Engineer: A methionine on a helix, with a loop phenylalanine nearby, marks this site on D,D-heptose 1,7-bisphosphate phosphatase from a Rhodospirillaceae bacterium.

The target is: MKSGGKSGSRLRQNPEASVPVSFSPRGGLFLDRDGVVNVDRGYVHRPDQIEFVPGVFDLGRTAMRLNLPIMVITNQAGIARALYSPAQFHDLMDWMAARFAREGVAIARIEHSPWFPPGLTPPEGSELLAEWVRDSWWRKPGAGMVRRAAMAVGVDPAQSVLVGDRAGDIAAGREAGVRATIQFVPETPSPALDLVPDTPPGPAPDFGADYRCRRHEEVIEILERLYG

Our starting 83-residue minibinder is: MSEETKKKAKELLSKIDFENLDKEMKKILKLGLKVVGPDDKVKAFDKSEAEEQEKIVYEAIEEMDEEIAEAFLRYIDNYLKRR

Here is the predicted structure of the unmutated complex.
Amino acid sequence: MKSGGKSGSRLRQNPEASVPVSFSPRGGLFLDRDGVVNVDRGYVHRPDQIEFVPGVFDLGRTAMRLNLPIMVITNQAGIARALYSPAQFHDLMDWMAARFAREGVAIARIEHSPWFPPGLTPPEGSELLAEWVRDSWWRKPGAGMVRRAAMAVGVDPAQSVLVGDRAGDIAAGREAGVRATIQFVPETPSPALDLVPDTPPGPAPDFGADYRCRRHEEVIEILERLYG
Amino acid sequence: MSEETKKKAKELLSKIDFENLDKEMKKILKLGLKVVGPDDKVKAFDKSEAEEQEKIVYEAIEEMDEEIAEAFLRYIDNYLKRR
Repeated sequence: MKSGGKSGSRLRQNPEASVPVSFSPRGGLFLDRDGVVNVDRGYVHRPDQIEFVPGVFDLGRTAMRLNLPIMVITNQAGIARALYSPAQFHDLMDWMAARFAREGVAIARIEHSPWFPPGLTPPEGSELLAEWVRDSWWRKPGAGMVRRAAMAVGVDPAQSVLVGDRAGDIAAGREAGVRATIQFVPETPSPALDLVPDTPPGPAPDFGADYRCRRHEEVIEILERLYG
Repeated sequence: MSEETKKKAKELLSKIDFENLDKEMKKILKLGLKVVGPDDKVKAFDKSEAEEQEKIVYEAIEEMDEEIAEAFLRYIDNYLKRR
């Protein structure tokens, strides 16, 4: 079996961005996609479904000014549920990276996991493609995507910040040893997903992150304090 | 993995004194071990003598895809050139 490090797919990035000049690599900014970059509407896979979270481009420009490469880390079990194809996901990520570029923000890398965890049940009557069902450290709360992105981009996780809106995001950041975890809790709650097993029922509890933010302006303030 | 990358890996690892790893080289090597799976390779590395440590690192490189292996080898190469 080839290593689990090839289980997810990613956008190809500039190889020179992954080789730091200094031995003491700088940190980066890890962002979950759904709920952090775009509003979480469940299985978002087309550009016309994207609503960007207010302030995310200002956050991105702040990261650029602070020399923090941005890495998007996203669980995409919709692939396992045949709700969209890997090709559709890649096309959306190309579109998203281009949109960020027009806003002056370079996305250094996007990592995703197509895996659906074994032992969880999708909604009755829905499809689940068996080839995508696997217990994988690649999928958050495992740290595989964070570690791979960090290696490819040339950042130190211990100097990095991870922003996510789910328990699995915070756990993945903690497992990877990031400098700080930020739980993003938008003022208007995202719609409940009918099958996301790592989303607890009811209100979003405190996942034990180092910080909790309701708006990206607050995330920006934290980054300025840590790296400013 | 290309034969060129395998050859580079063997070359760079041969320059590392596994009997006397400094703190920063140990950190770099463990970053590579953590990329290929859960922390069992790190635990094995920490329990092992120099000869087995080199083998563990080489086997981890073989588990990486080409892009990640090249990135890891550049970290090693850059540190070796700098110190």

Analyst: Every structure and binding effect here is a computed estimate, still needing experimental confirmation.

Engineer: Binder Val35 rests against that methionine, target Met151. Which binds more strongly, Val35Tyr or the start?

Analyst: The start, by a wide predicted margin. The mutant has no reliable pose, perhaps because tyrosine overfills the space.

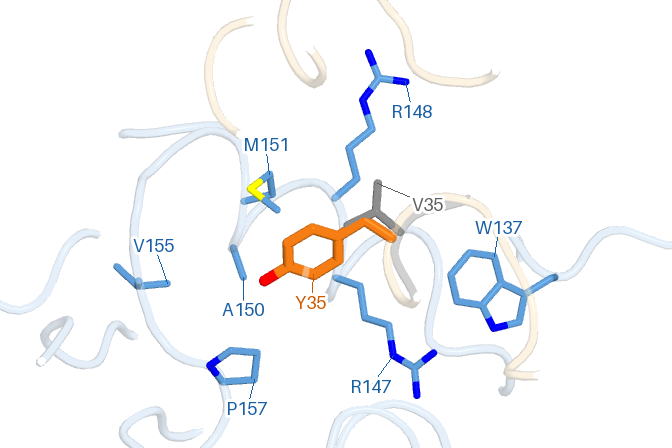
Val35Tyr near target Arg147 and Met151, with the old side chain gray, the new orange and target residues blue. Here and below, any dashes link polar atoms that lie close in one sampled model; the text goes by what most predictions agree on, which may be fewer bonds.

Engineer: Binder Ala71 also touches target Met151. Does Ala71Glu make binding worse or better?

Analyst: Much worse, the predictions say. No convincing complex forms; a larger, charged side chain probably suits this nonpolar contact poorly.

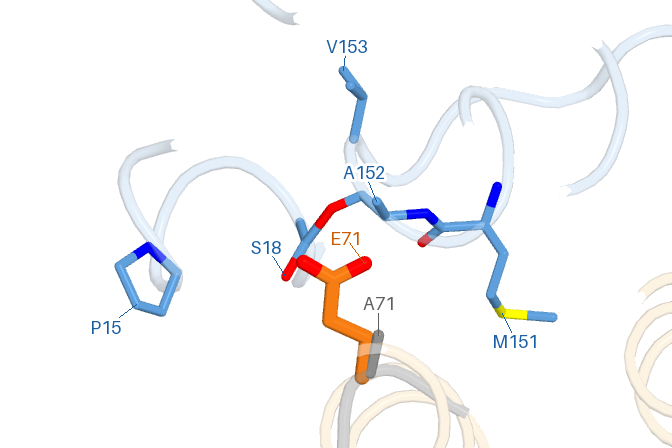
Ala71Glu overlaid on the earlier pose, near target Met151 and Ala152.

Engineer: Binder Lys27 forms a salt bridge with target Asp156, while Leu31 grazes target Met151 and Pro157. How does Lys27Arg with Leu31Phe compare?

Analyst: It is predicted to outperform the start and becomes the working design. In a shifted pose, Arg27 leans on target Phe23, and Phe31 reaches target Phe23, Ala150, Met151 and Pro157. The ring plausibly fills a hydrophobic hollow, though neither replacement is isolated.

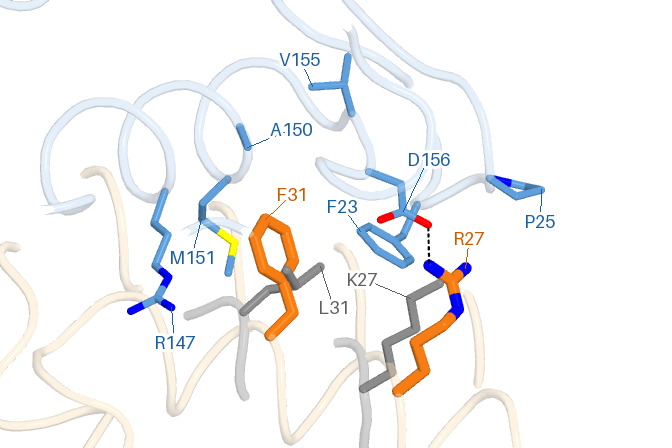
Lys27Arg and Leu31Phe near target Phe23, Met151 and Asp156.

Engineer: Binder Gly37 skims target Trp137 and Arg147; Ile68 sits against target Arg148 and Ala152. Rank Gly37Leu plus Ile68Pro against the working design.

Analyst: The working design is predicted to bind far more strongly. The mutant lacks a dependable pose. Proline may break the helix at 68, but the leucine could contribute too.

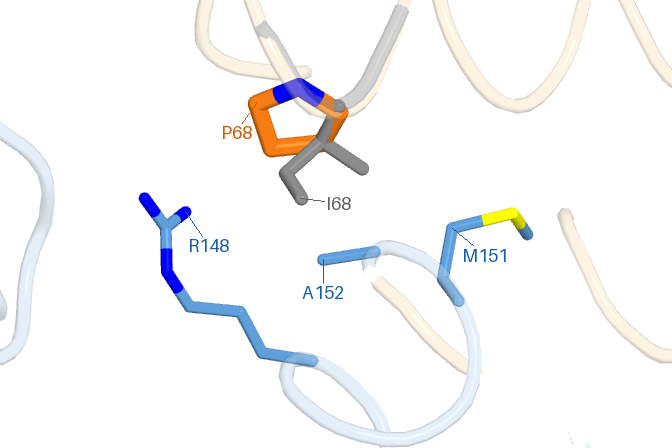
Ile68Pro overlaid on the earlier pose, near target Arg148, Met151 and Ala152.

Engineer: Binder Lys34 lies against target Arg147, with a backbone hydrogen bond, and Phe72 contacts target Met151. Is Lys34Tyr with Phe72Ala worse or better?

Analyst: Far worse, by prediction. Both keep their partners, but the pose moves, that hydrogen bond disappears and binder Phe31 loses target Phe23. Removing the ring at 72 may undermine the packing, though either replacement could be responsible.

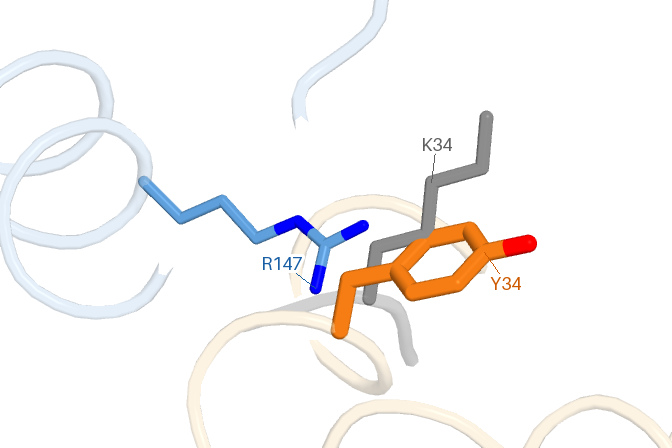
Lys34Tyr beside target Arg147.

Engineer: Binder Arg27 touches target Phe23, and Asp39 pairs with target Arg147. How does Arg27Gln with Asp39Ala compare?

Analyst: Its predicted affinity closely matches the working design, which stays. Neither new residue holds a steady contact, while a shift returns binder Ala71 to target Met151. The lost contacts seem dispensable, or compensated.

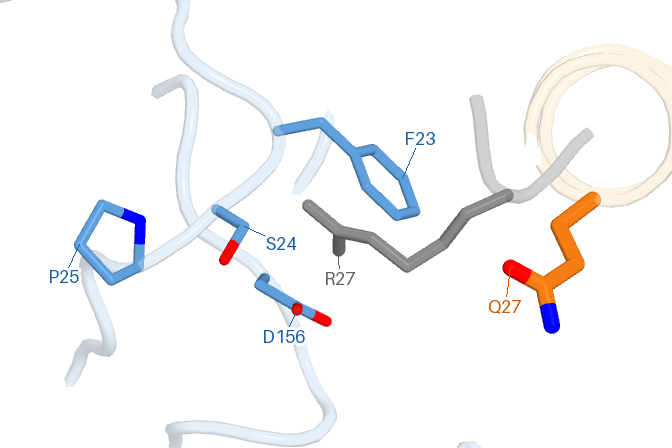
Arg27Gln near target Phe23 and Asp156.

Engineer: Binder Asp40 has no lasting target contact. Which ranks higher, Asp40Glu or the working design?

Analyst: The mutant appears stronger in the predictions, so we keep it. Glu40 has no steady partner either, so contacts don't explain this. Glutamate's greater helix propensity might help.

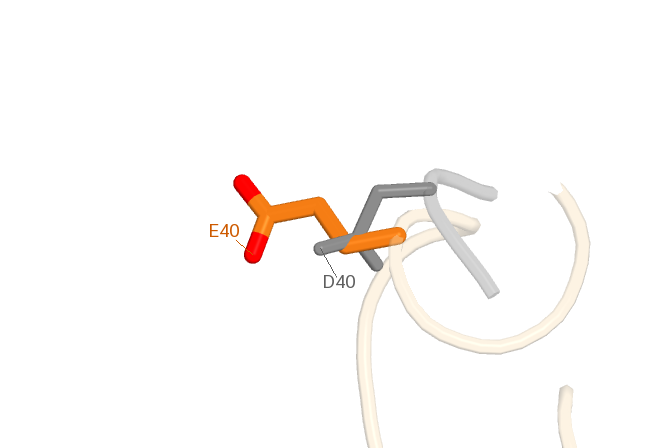
Asp40Glu, with no target residue close enough to draw.

Engineer: Binder Tyr75 contacts target Ser22, Phe23 and Met151, and hydrogen-bonds to the backbone of target Met151 and Gly154. Is Tyr75Leu worse or better?

Analyst: Better, the predictions indicate, and it carries forward. Leu75 retains only target Phe23. Binder Arg27 gains a salt bridge to target Asp156, while binder Asp39 loses its bridge to target Arg147. A smaller side chain may let the surfaces settle more comfortably, despite the lost hydrogen bonds.

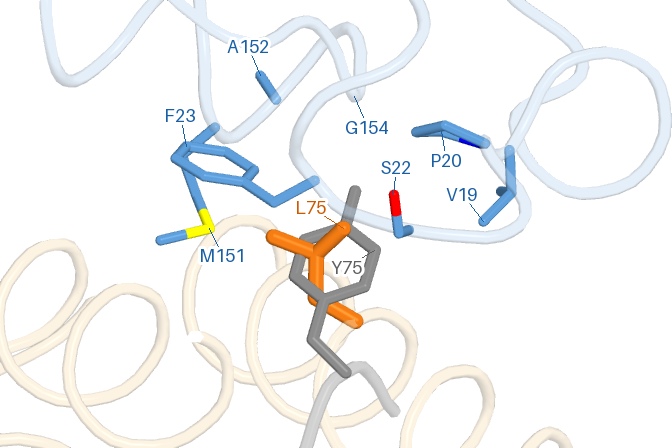
Tyr75Leu near target Ser22, Phe23, Met151 and Gly154.

Engineer: Binder Asp39 now sits near target Glu175, both negative. How does Asp39Asn compare?

Analyst: Predicted binding is about equal, so Asp39 stays. Asn39 only brushes target Arg147 and Glu175, suggesting that the repulsion costs little.

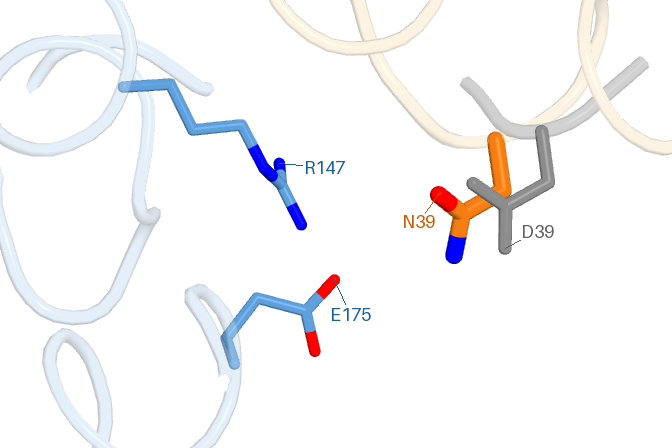
Asp39Asn near target Arg147 and Glu175.

Engineer: Binder Val35 now touches target Arg147 as well as Met151. Rank Val35Tyr against this working design.

Analyst: The working design is far stronger by prediction. Again no trustworthy pose emerges, consistent with too little room for the ring.

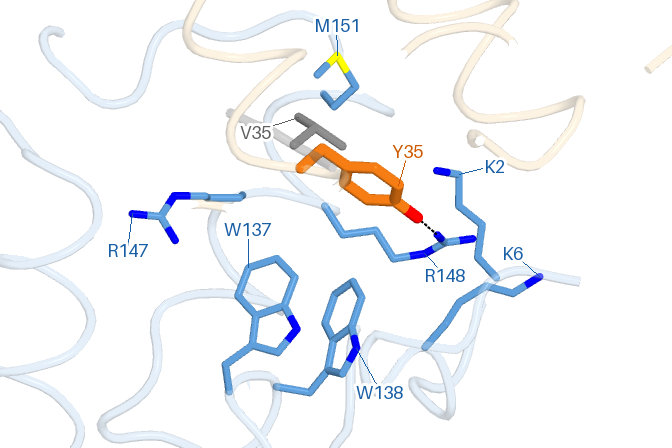
Val35Tyr near target Trp137, Arg147 and Met151.

Engineer: Binder Glu24 touches target Phe23 and hydrogen-bonds to its backbone; Glu67 bridges to target Arg109 and Arg148. Is Glu24Lys with Glu67Arg worse or better?

Analyst: Much worse, as modelled. Lys24 hardly reaches target Phe23, and Arg67 has no stable partner. A positive charge facing two arginines is a likely cause, although the replacements aren't separated.

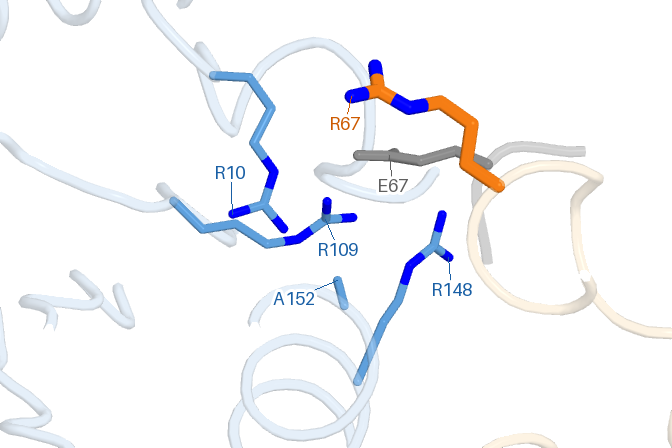
Glu67Arg near target Arg109 and Arg148.

Engineer: Binder Phe31 nestles among target Phe23, Arg147, Ala150, Met151 and Pro157; Phe45 has no steady target contact. How does Phe31Ala with Phe45Ser compare?

Analyst: It falls far short in predicted affinity. The pose shifts, Ala31 keeps only target Phe23, and Ser45 gains no partner. Emptying the hollow probably hurts, but Ser45 might also loosen the binder's fold.

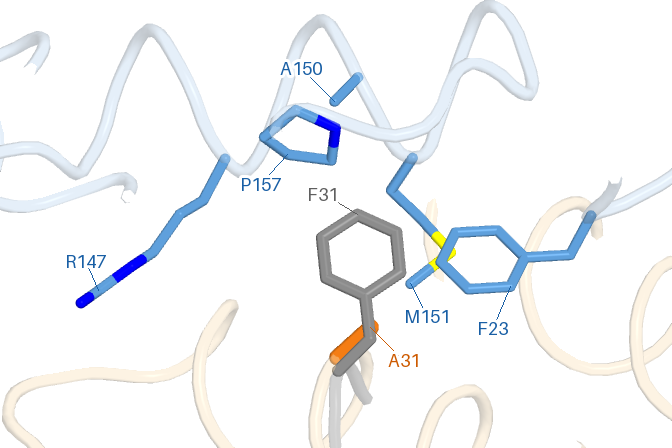
Phe31Ala near target Phe23, Ala150, Met151 and Pro157.

Engineer: Binder Val36, in a loop, just grazes target Trp137. Which is stronger, Val36Phe or the working design?

Analyst: The working design, by a large computed margin. Phe36 still only grazes the tryptophan, while binder Val35 loses target Arg147 and binder Ile68 loses target Ala152. The bulk may displace neighboring packing.

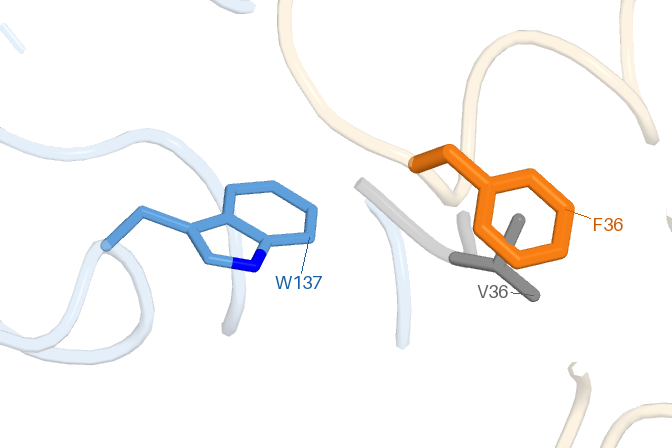
Val36Phe beside target Trp137.

Engineer: Binder Phe31 occupies its hollow, and Leu75 touches target Phe23. Is Phe31His with Leu75Phe worse or better?

Analyst: Far worse is the prediction. His31 retains only target Met151 and Pro157; Phe75 meets target Pro25, Met151 and Gly154. Both lose target Phe23. Histidine may be too polar, the ring at 75 too bulky, or both.

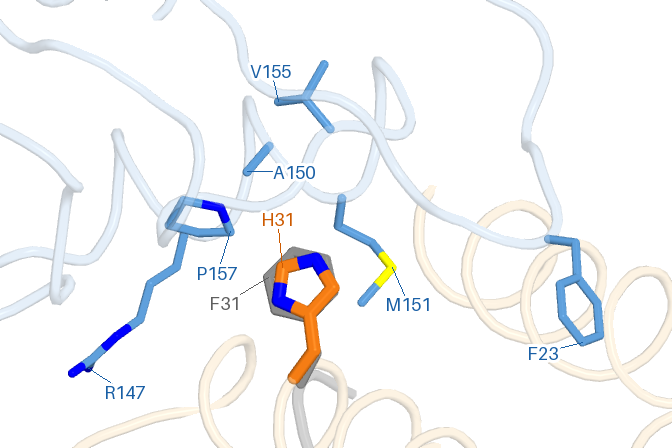
Phe31His near target Phe23, Met151 and Pro157.

Engineer: Binder Glu24 contacts target Phe23's ring or neighboring atoms and hydrogen-bonds to its backbone; Gly37 skims target Trp137. How does Glu24Ile with Gly37Pro compare?

Analyst: It is predicted to outperform the working design and replaces it. Ile24 stays against target Phe23 without the hydrogen bond, and Pro37 settles onto target Trp137. Both offer nonpolar surface to aromatic residues, and proline may stiffen the loop; their shares are unknown.

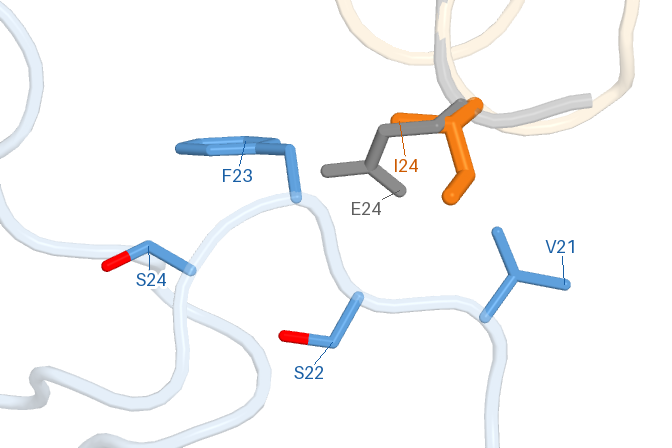
Glu24Ile near target Val21, Ser22 and Phe23.

Engineer: Which design is best overall?

Analyst: That one, carrying Glu24Ile, Lys27Arg, Leu31Phe, Gly37Pro, Asp40Glu and Tyr75Leu. It is predicted to bind far better than the start, with a confidently modelled interface.

Its sequence is: MSEETKKKAKELLSKIDFENLDKIMKRILKFGLKVVPPDEKVKAFDKSEAEEQEKIVYEAIEEMDEEIAEAFLRLIDNYLKRR

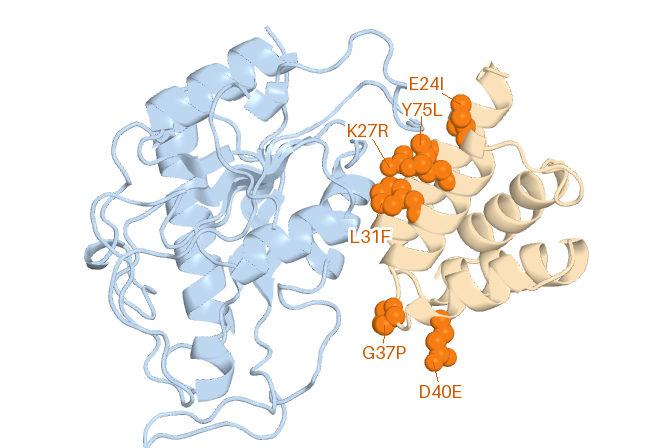
The final complex, with the target pale blue, the binder pale orange and side chains differing from the start as orange spheres.

Engineer: What does this target want from a binder?

Analyst: The predictions favor nonpolar side chains fitted around target Met151 and Phe23. Binder Phe31 spans both; compact Val35 and Ala71 join Phe72 at the methionine, while Ile24, Ile28 and Leu75 cover the phenylalanine. Binder Pro37 meets target Trp137, and Ile68 meets target Arg148 and Ala152.

Around that core, they favor complementary charges: binder Asp65 and Glu67 facing target Arg148 and Arg109, and binder Arg27 facing target Asp156. Binder position 39 seems tolerant, and glutamate is preferred to aspartate at 40.

They argue against large rings at binder positions 35 and 36, and glutamate at 71. On the less certain evidence of paired replacements, they also disfavor a small or polar residue at 31, positive charge at 67, proline at 68 and alanine at 72.